# A nanobody against a DUF4387 domain-containing protein

The nanobody in this study covered a surface built around a loop of glycine, proline and phenylalanine, followed by a tryptophan. Beside it lay hydrophobic strand residues, an acidic stretch of helix and a second, proline-bearing loop. The target was a DUF4387 domain-containing protein from the Terrabacteria group.

Target sequence: MNTIEQTVKYIRSKNAGPFWLTIDAFCNSAEDTRKVADAFEREREFIAHTYKVKPEDILVFCLNDIQVAKVSFPRVPIEGSRDERDMHGGQQYVSLLDILC

Starting nanobody: QVQLQESGGGLVQAGGSLRLSCAASGNIRSIRAMGWYRQAPGKERELVAGISRSGNAHYADSVKGRFTISRDNAKNTVYLQMNSLKPEDTAVYYCAVSAIGPDDYGGLEHYWGQGTQVTVSS

Backbone model:
Amino acid sequence: MNTIEQTVKYIRSKNAGPFWLTIDAFCNSAEDTRKVADAFEREREFIAHTYKVKPEDILVFCLNDIQVAKVSFPRVPIEGSRDERDMHGGQQYVSLLDILC
Amino acid sequence: QVQLQESGGGLVQAGGSLRLSCAASGNIRSIRAMGWYRQAPGKERELVAGISRSGNAHYADSVKGRFTISRDNAKNTVYLQMNSLKPEDTAVYYCAVSAIGPDDYGGLEHYWGQGTQVTVSS
């Protein structure tokens, strides 16, 4: 069993459209893409808790043709506190790196 | 492929109310999020309110307590009840929708309405 960090070629997060944060895991094979997408689905409750969203609002996509596993969920608005350090969403993937797949 | 029908804008005096509606139609498997942005002259477009399919709503700080977003999933329609309107609420309000299409591998598609003018006079 490897972590997501050990499995992926590259992982990023970004704002997607008007309401969403998306985490893209770029993989080295279709097999790894499926493993990562399955791990996102298995860990739905953990992801929901981590990002303060409801589990039913999380979407997982497995894009085998381009070897990308995606997880998307509603973006929590930035409330303007000094504790909100990642204003562009670029580091939101870090909480998922230790997930086993 | 998805059409958005917006309604409910207009001119109202400060302290008044308006209700915006936005109905989505077309070849849609699932609507996942709906809401409004607004753009006043000389300003960037800003989020007003959004609501997820599960009904979880978020609001800009400037409208909390005055605006209420709701959705009717059977009609694919989102509503924004705007109470205690102020002149600074004057803007073009744009409906926005995120949906999964019928055969979409790639995730969410995002659609914007043409906008409706809301003008709040003193």

All structures were predicted, and every outcome was computed from them rather than measured. Numbering runs sequentially along each chain and follows no antibody scheme.

At the start, binder residues A33, Y37, L47, A96, S98, H110 and W112 surrounded the target segment from A16 to W20. The binder's R32, I100 and L108 met target L59, while its S52 and S54 hydrogen-bonded to target D57. Each candidate was made from the current lead, the best design so far, and compared with it.

## Candidate 1: A33->K + S98->R + L108->F

Binder A33 rested against target F19 and W20, S98 hydrogen-bonded to W20, and L108 lay across W20 and L59. Replacing all three had a strongly negative predicted effect. No reliable complex emerged. The larger side chains probably crowded the tryptophan, although no single mutation could be blamed.

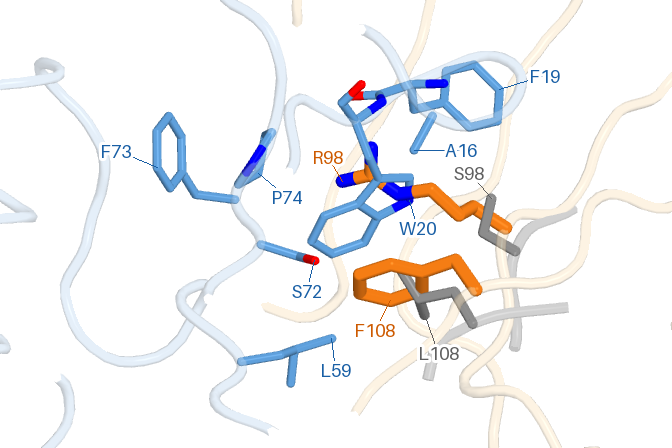
L108->F and S98->R are overlaid on the earlier pose near target F19, W20 and L59, with old side chains gray, new ones orange and target residues blue. Dashes in these pictures mark polar contacts in a single prediction; only those that persist from model to model count as bonds in the text.

## Candidate 2: H110->Y

In CDR3, H110 lay along target A16, G17 and P18. With tyrosine there, the predicted effect was negative. The new ring kept those contacts, reached target W20 and hydrogen-bonded to the A16 backbone, but binder R32 and Y37 lost hydrogen bonds to target E56 and R75, respectively. Accommodating the larger ring may have shifted the rest of the interface.

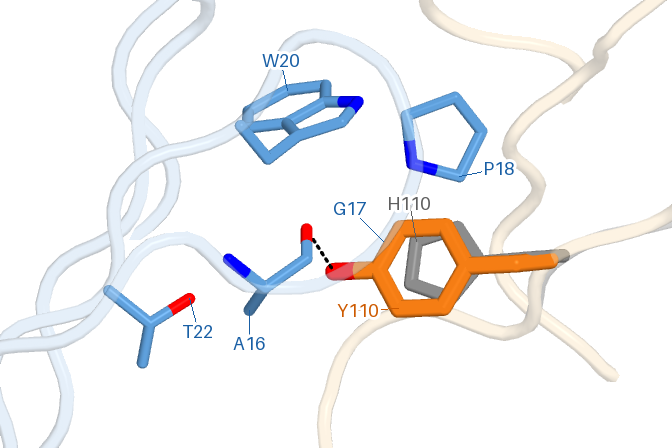
H110->Y is shown beside target A16, G17, P18 and W20.

## Candidate 3: A96->Y + G106->M + G107->F

Binder A96 sat against target P18 and F19. Farther along CDR3, G106 grazed target L63 and K70, and G107 grazed F61. The predicted effect was strongly negative, and the nanobody could not be placed with confidence. Tyrosine may have been too large for the alanine's space, or CDR3 may have needed its glycines to bend.

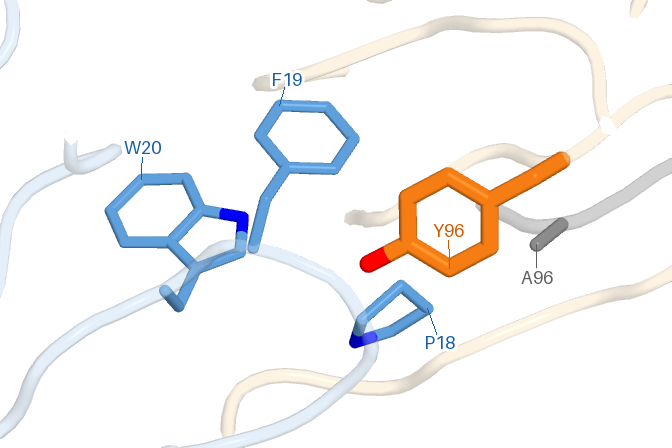
A96->Y is drawn with target P18, F19 and W20.

## Candidate 4: H58->M

H58, in CDR2, touched target P77. Methionine produced a large positive predicted effect, and this candidate became the current lead. The new side chain settled against target V76, as did framework L47. A flexible, nonpolar chain probably suited the valine well enough to outweigh the loss of binder Y37's hydrogen bond to target R75 and a looser contact between binder I100 and target L59.

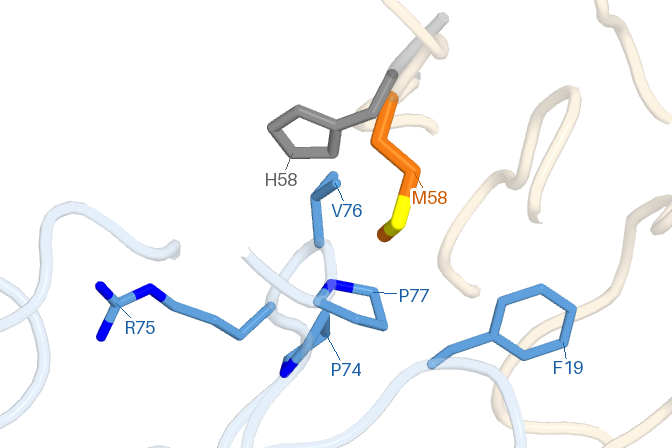
H58->M appears alongside the target stretch from P74 to P77.

## Candidate 5: L108->V

Binder L108 bridged target W20 and L59 from CDR3. Shortening it to valine was strongly negative in its predicted effect. Valine reached only W20, and binder S98 lost both its hydrogen bond and its packing with that tryptophan. New contacts elsewhere did not compensate, which suggested that leucine had also supported its neighbor's fit.

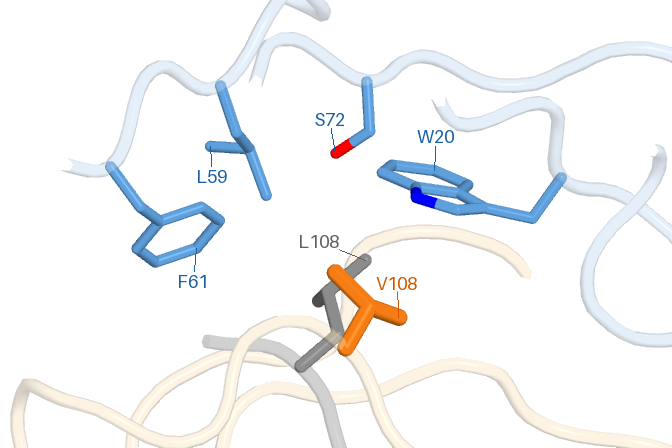
L108->V is shown with target W20, L59 and F61.

## Candidate 6: A33->I + M58->I + H110->D

In the current lead, A33 contacted target F19 and W20, M58 met V76, and H110 covered G17 and P18. Together the mutations had a large negative predicted effect. I33 added target P74, but I58 moved from V76 to P77, and D110 retained only P18. Leaving the valine and placing a charge beside a nonpolar loop were both plausible costs.

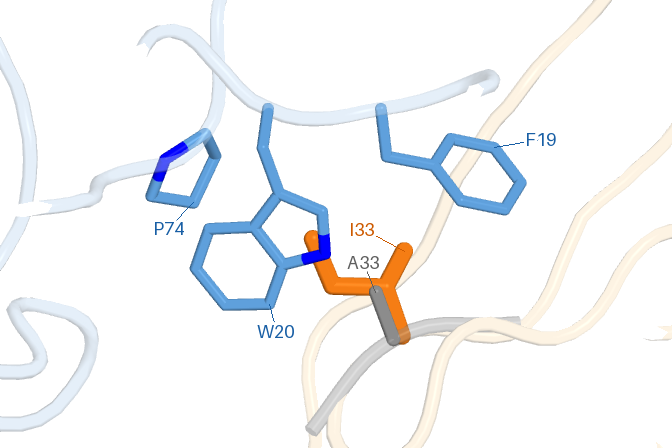
A33->I is drawn among target F19, W20 and P74.

## Candidate 7: S98->W

The small CDR3 residue S98 nestled against target W20 and hydrogen-bonded to it. For tryptophan, the predicted effect was strongly negative. Modelling gave no dependable binding arrangement. The substitution removed the hydroxyl and added a bulky ring, probably where there was little room for one.

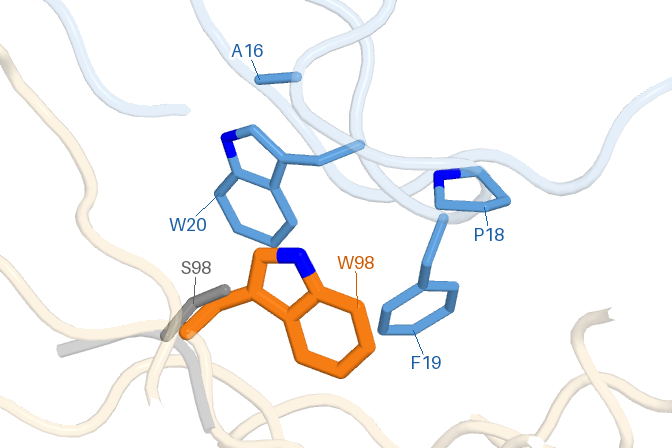
S98->W appears near target P18, F19 and W20.

## Candidate 8: M58->L + S98->D + G107->A

Binder M58 touched target V76, S98 bonded to W20, and G107 only brushed F61. The combination gave a strongly negative predicted effect. With no trustworthy complex to inspect, the cause remained open, though burying an aspartate beside the tryptophan could have carried a heavy desolvation cost.

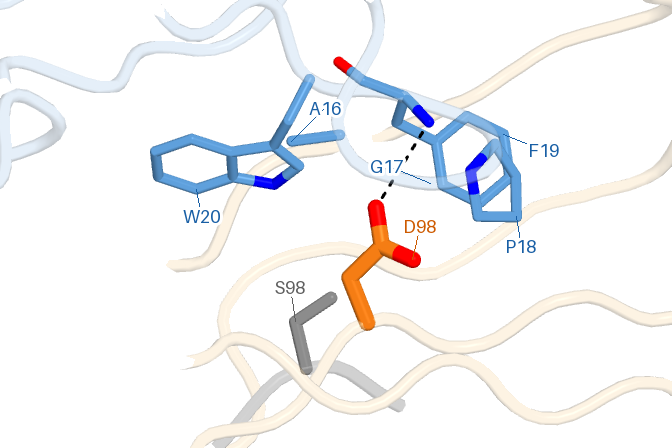
S98->D is shown with the target segment from A16 to W20.

## Candidate 9: A33->I + M34->V + I100->M

In CDR1, A33 met target F19 and W20, and M34 skimmed F19; in CDR3, I100 made only marginal contact with target L59. Here the predicted effect was negative. I33 additionally reached target P74, M100 engaged L59 and F61, and V34 stayed peripheral. However, binder R32 and S54 lost backbone hydrogen bonds with target E56 and D57, so the added packing may have come at the expense of the fit against the helix.

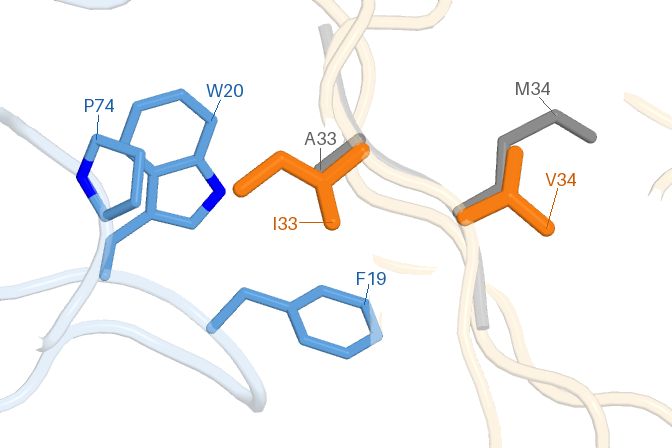
A33->I and M34->V are drawn with target F19, W20 and P74.

## Candidate 10: H110->V

The ring of binder H110 covered target G17 and P18. A large negative predicted effect followed its replacement by valine. V110 touched only G17, and the losses elsewhere included framework Y37's hydrogen bond to the target P18 backbone. A short, branched side chain seemed unable to cover the loop as the flat ring had.

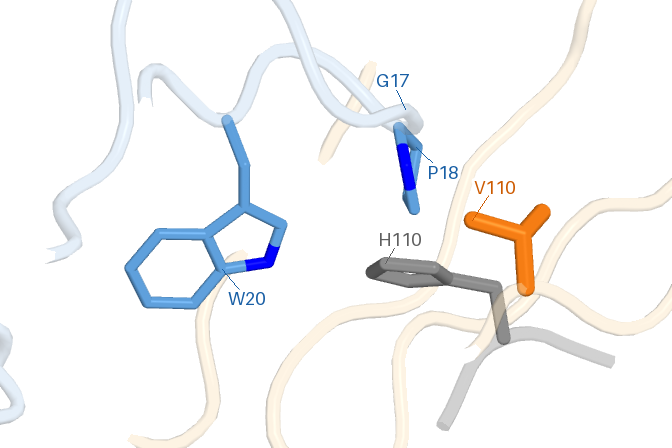
H110->V appears beside target G17, P18 and W20.

## Candidate 11: I28->F + G50->M + R53->Y

I28 in CDR1 had no persistent target contact, while G50 and R53 in CDR2 grazed target F19 and D57, respectively. The predicted effect was positive, and all three mutations joined M58 in the current lead.

M50 now pressed against target F19, whereas F28 still lacked a lasting contact and Y53 only brushed target E56 and D57. Binder Y37, I100 and H110 also gained packing with target F19, L59 and W20, respectively. Filling the space beside F19 was the likeliest explanation, but G50->M was never tested alone.

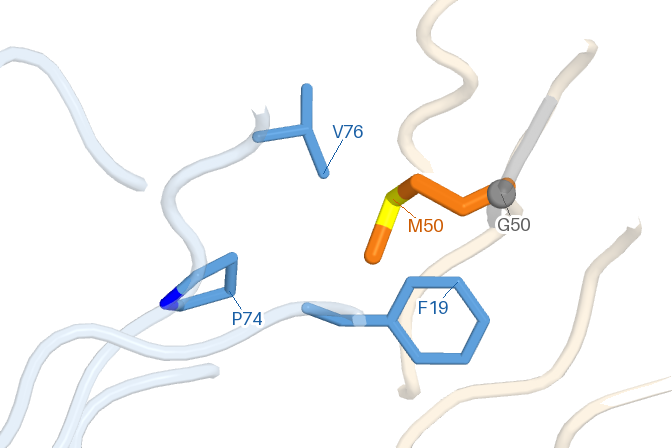
G50->M is shown with target F19, P74 and V76.

## Candidate 12: A33->I + S52->K + H110->I

Binder A33 lay against target F19 and W20, S52 hydrogen-bonded to D57, and H110 spanned G17, P18 and W20. This set had a strongly negative predicted effect. K52 touched target D57 and P74 but made no hydrogen bond, despite its complementary charge. I33 added P74, I110 shifted to P18 and F19, and binder Y37 lost its hold on P18. Disturbance at either the helix or the loop could have been responsible.

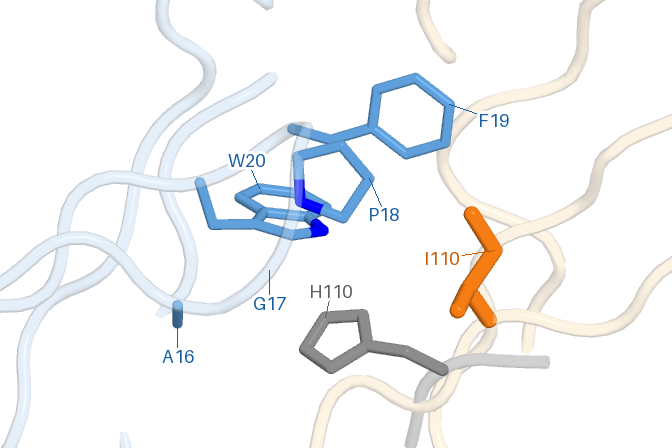
H110->I is drawn along target G17, P18, F19 and W20.

## Candidate 13: S98->I

Binder S98 made its hydrogen bond and its packing contact with target W20 alone. The predicted effect of isoleucine was large and negative. I98 touched every target residue from G17 to W20, yet it could not form the hydrogen bond, and binder H110 lost contact with W20. A small polar group appeared to matter more here than added hydrophobic surface.

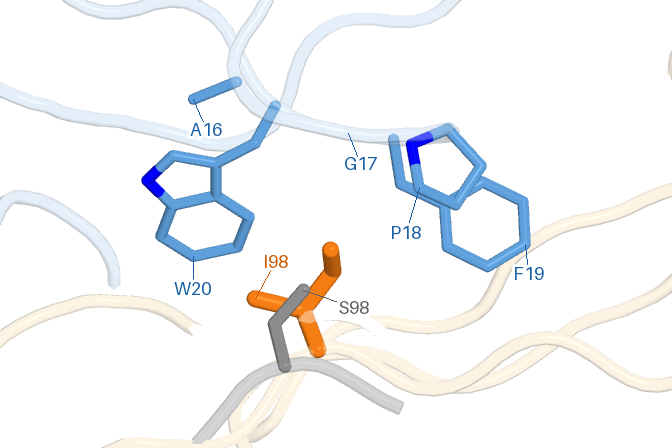
S98->I appears with the target segment from A16 to W20.

## Candidate 14: Y53->R + I100->T + H110->K

Binder Y53 lay at the edge of target E56 and D57, I100 rested on L59, and H110 contacted G17, P18 and W20. The predicted effect proved strongly negative, with no convincing docked structure. Arginine had occupied position 53 in earlier leads, so the more polar threonine and the charged lysine were the likelier causes.

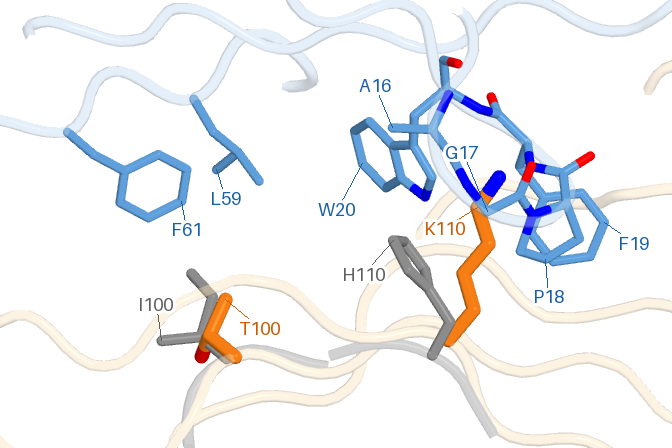
H110->K and I100->T are superimposed on the earlier pose near target P18, W20 and L59.

## Candidate 15: S54->L

In CDR2, S54 touched target K54 and E56 and hydrogen-bonded to target D57 through both its backbone and its side chain. Leucine had a negative predicted effect. It kept only the E56 contact. Binder N56 formed a new bond to D57, but this apparently could not replace the serine's paired grip on the aspartate.

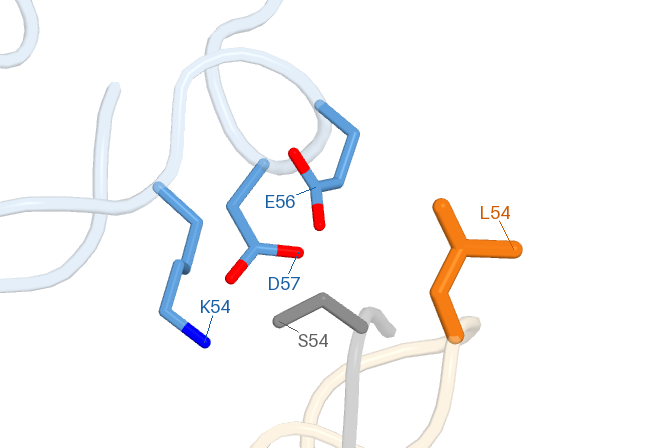
Binder S54->L is shown beside target K54, E56 and D57.

## Candidate 16: L108->I

Binder L108, lying across target W20 and L59, was exchanged for its isomer. The predicted effect came out negative. Isoleucine kept both partners, but binder S98 lost its hydrogen bond and packing with W20, as it had with valine at 108. Branching nearer the backbone probably altered the fit around the tryptophan.

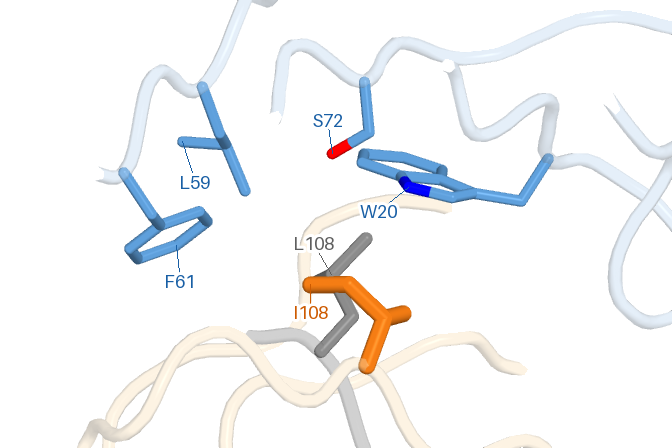
L108->I is drawn with target W20, L59 and F61.

## Candidate 17: L108->W

The same leucine, with its contacts to target W20 and L59, was next changed to tryptophan. The result was a strongly negative predicted effect. W108 retained both contacts and hydrogen-bonded to target S72, but target W20 lost its bond to binder S98 and its packing with binder H110. The large ring seemed to gain its own contacts by displacing more useful ones.

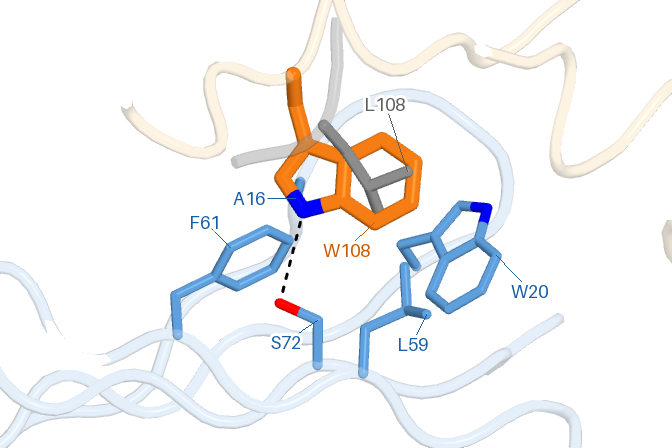
L108->W appears among target W20, L59, F61 and S72.

## Candidate 18: R32->T + A96->D + S98->N

R32 in CDR1 stretched over target W20 and L59 and bonded to the E56 backbone. Binder A96 met target P18 and F19, and S98 bonded to W20. Changing all three gave a large negative predicted effect, and the binding geometry was left uncertain. Threonine's shorter reach, a charge against the hydrophobic loop and asparagine's extra bulk could each have contributed.

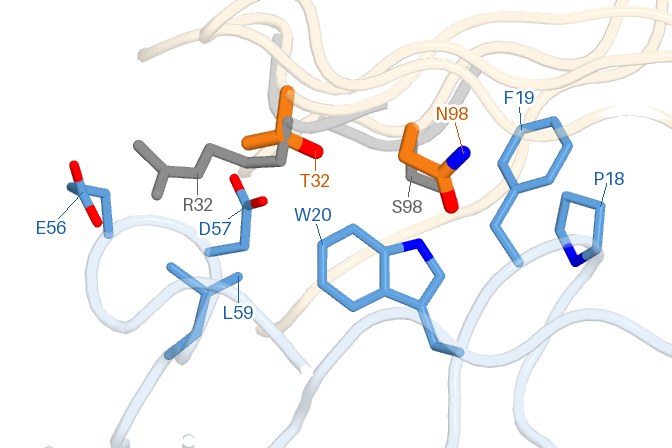
R32->T and S98->N are overlaid on the earlier pose near target W20, E56 and L59.

## Candidate 19: Y53->H + S54->R + L108->M

Binder Y53 grazed target E56 and D57, S54 bonded to D57 while touching K54 and E56, and L108 bridged W20 and L59. Their joint replacement was negative in predicted effect. H53 remained peripheral and M108 kept the leucine's partners, but R54 touched only E56. Losing the serine's bonds to D57 was a likely cost, as with S54->L.

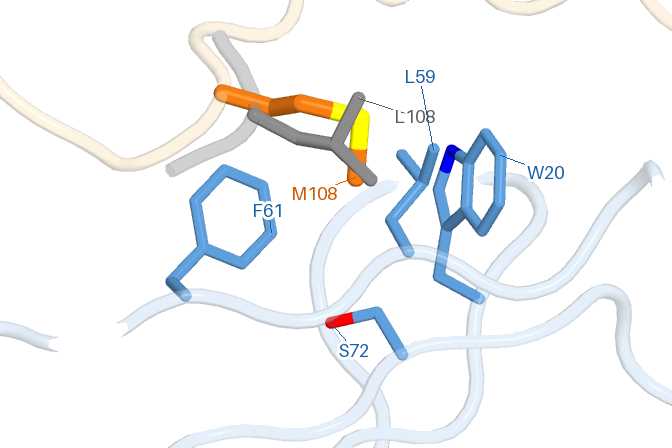
L108->M is shown with target W20, L59 and F61.

## The resulting nanobody

Candidate 11 was the best design overall. It carried I28->F + G50->M + R53->Y + H58->M, and relative to the start their combined predicted effect was strongly positive. Its interface was modelled with confidence.

Final sequence: QVQLQESGGGLVQAGGSLRLSCAASGNFRSIRAMGWYRQAPGKERELVAMISYSGNAMYADSVKGRFTISRDNAKNTVYLQMNSLKPEDTAVYYCAVSAIGPDDYGGLEHYWGQGTQVTVSS

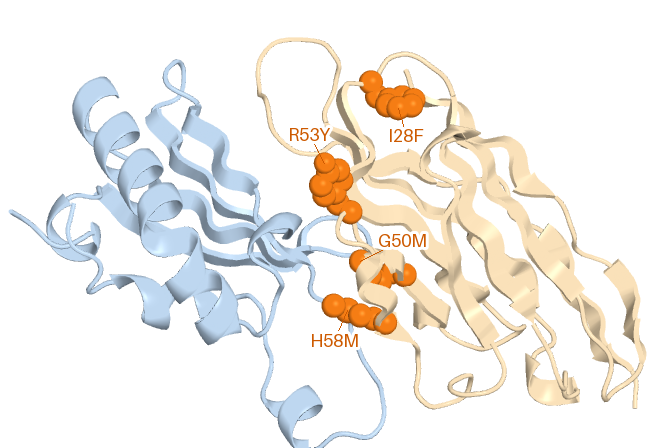
The whole final complex shows the target in pale blue and the binder in pale orange, with side chains that differ from the start as orange spheres.

## What this target wants from a binder

The predictions favored a close enclosure of target P18, F19 and W20. Small alanines at binder positions 33 and 96 left room for these rings, while framework Y37, L47 and W112 flanked them. Single mutations supported a small hydrogen-bonding serine at 98, leucine at 108 and the compact histidine ring at 110. Binder R32 and I100 extended the cover to target L59.

At the acidic helix, the predictions favored serines at binder positions 52 and 54 bonded to target D57, with the clearer evidence at 54. Neither lysine at 52 nor arginine at 54 preserved those bonds. The gains came with flexible hydrophobic side chains in CDR2: methionine at 58 against target V76 and, less certainly, methionine at 50 against target F19.

The predictions disfavored bulk at binder position 98, altered size or branching at 108, and every combination that put a new charge at 33, 96, 98 or 110. Extra contacts were not expected to improve binding when they cost the hydrogen bonds to target W20 or D57.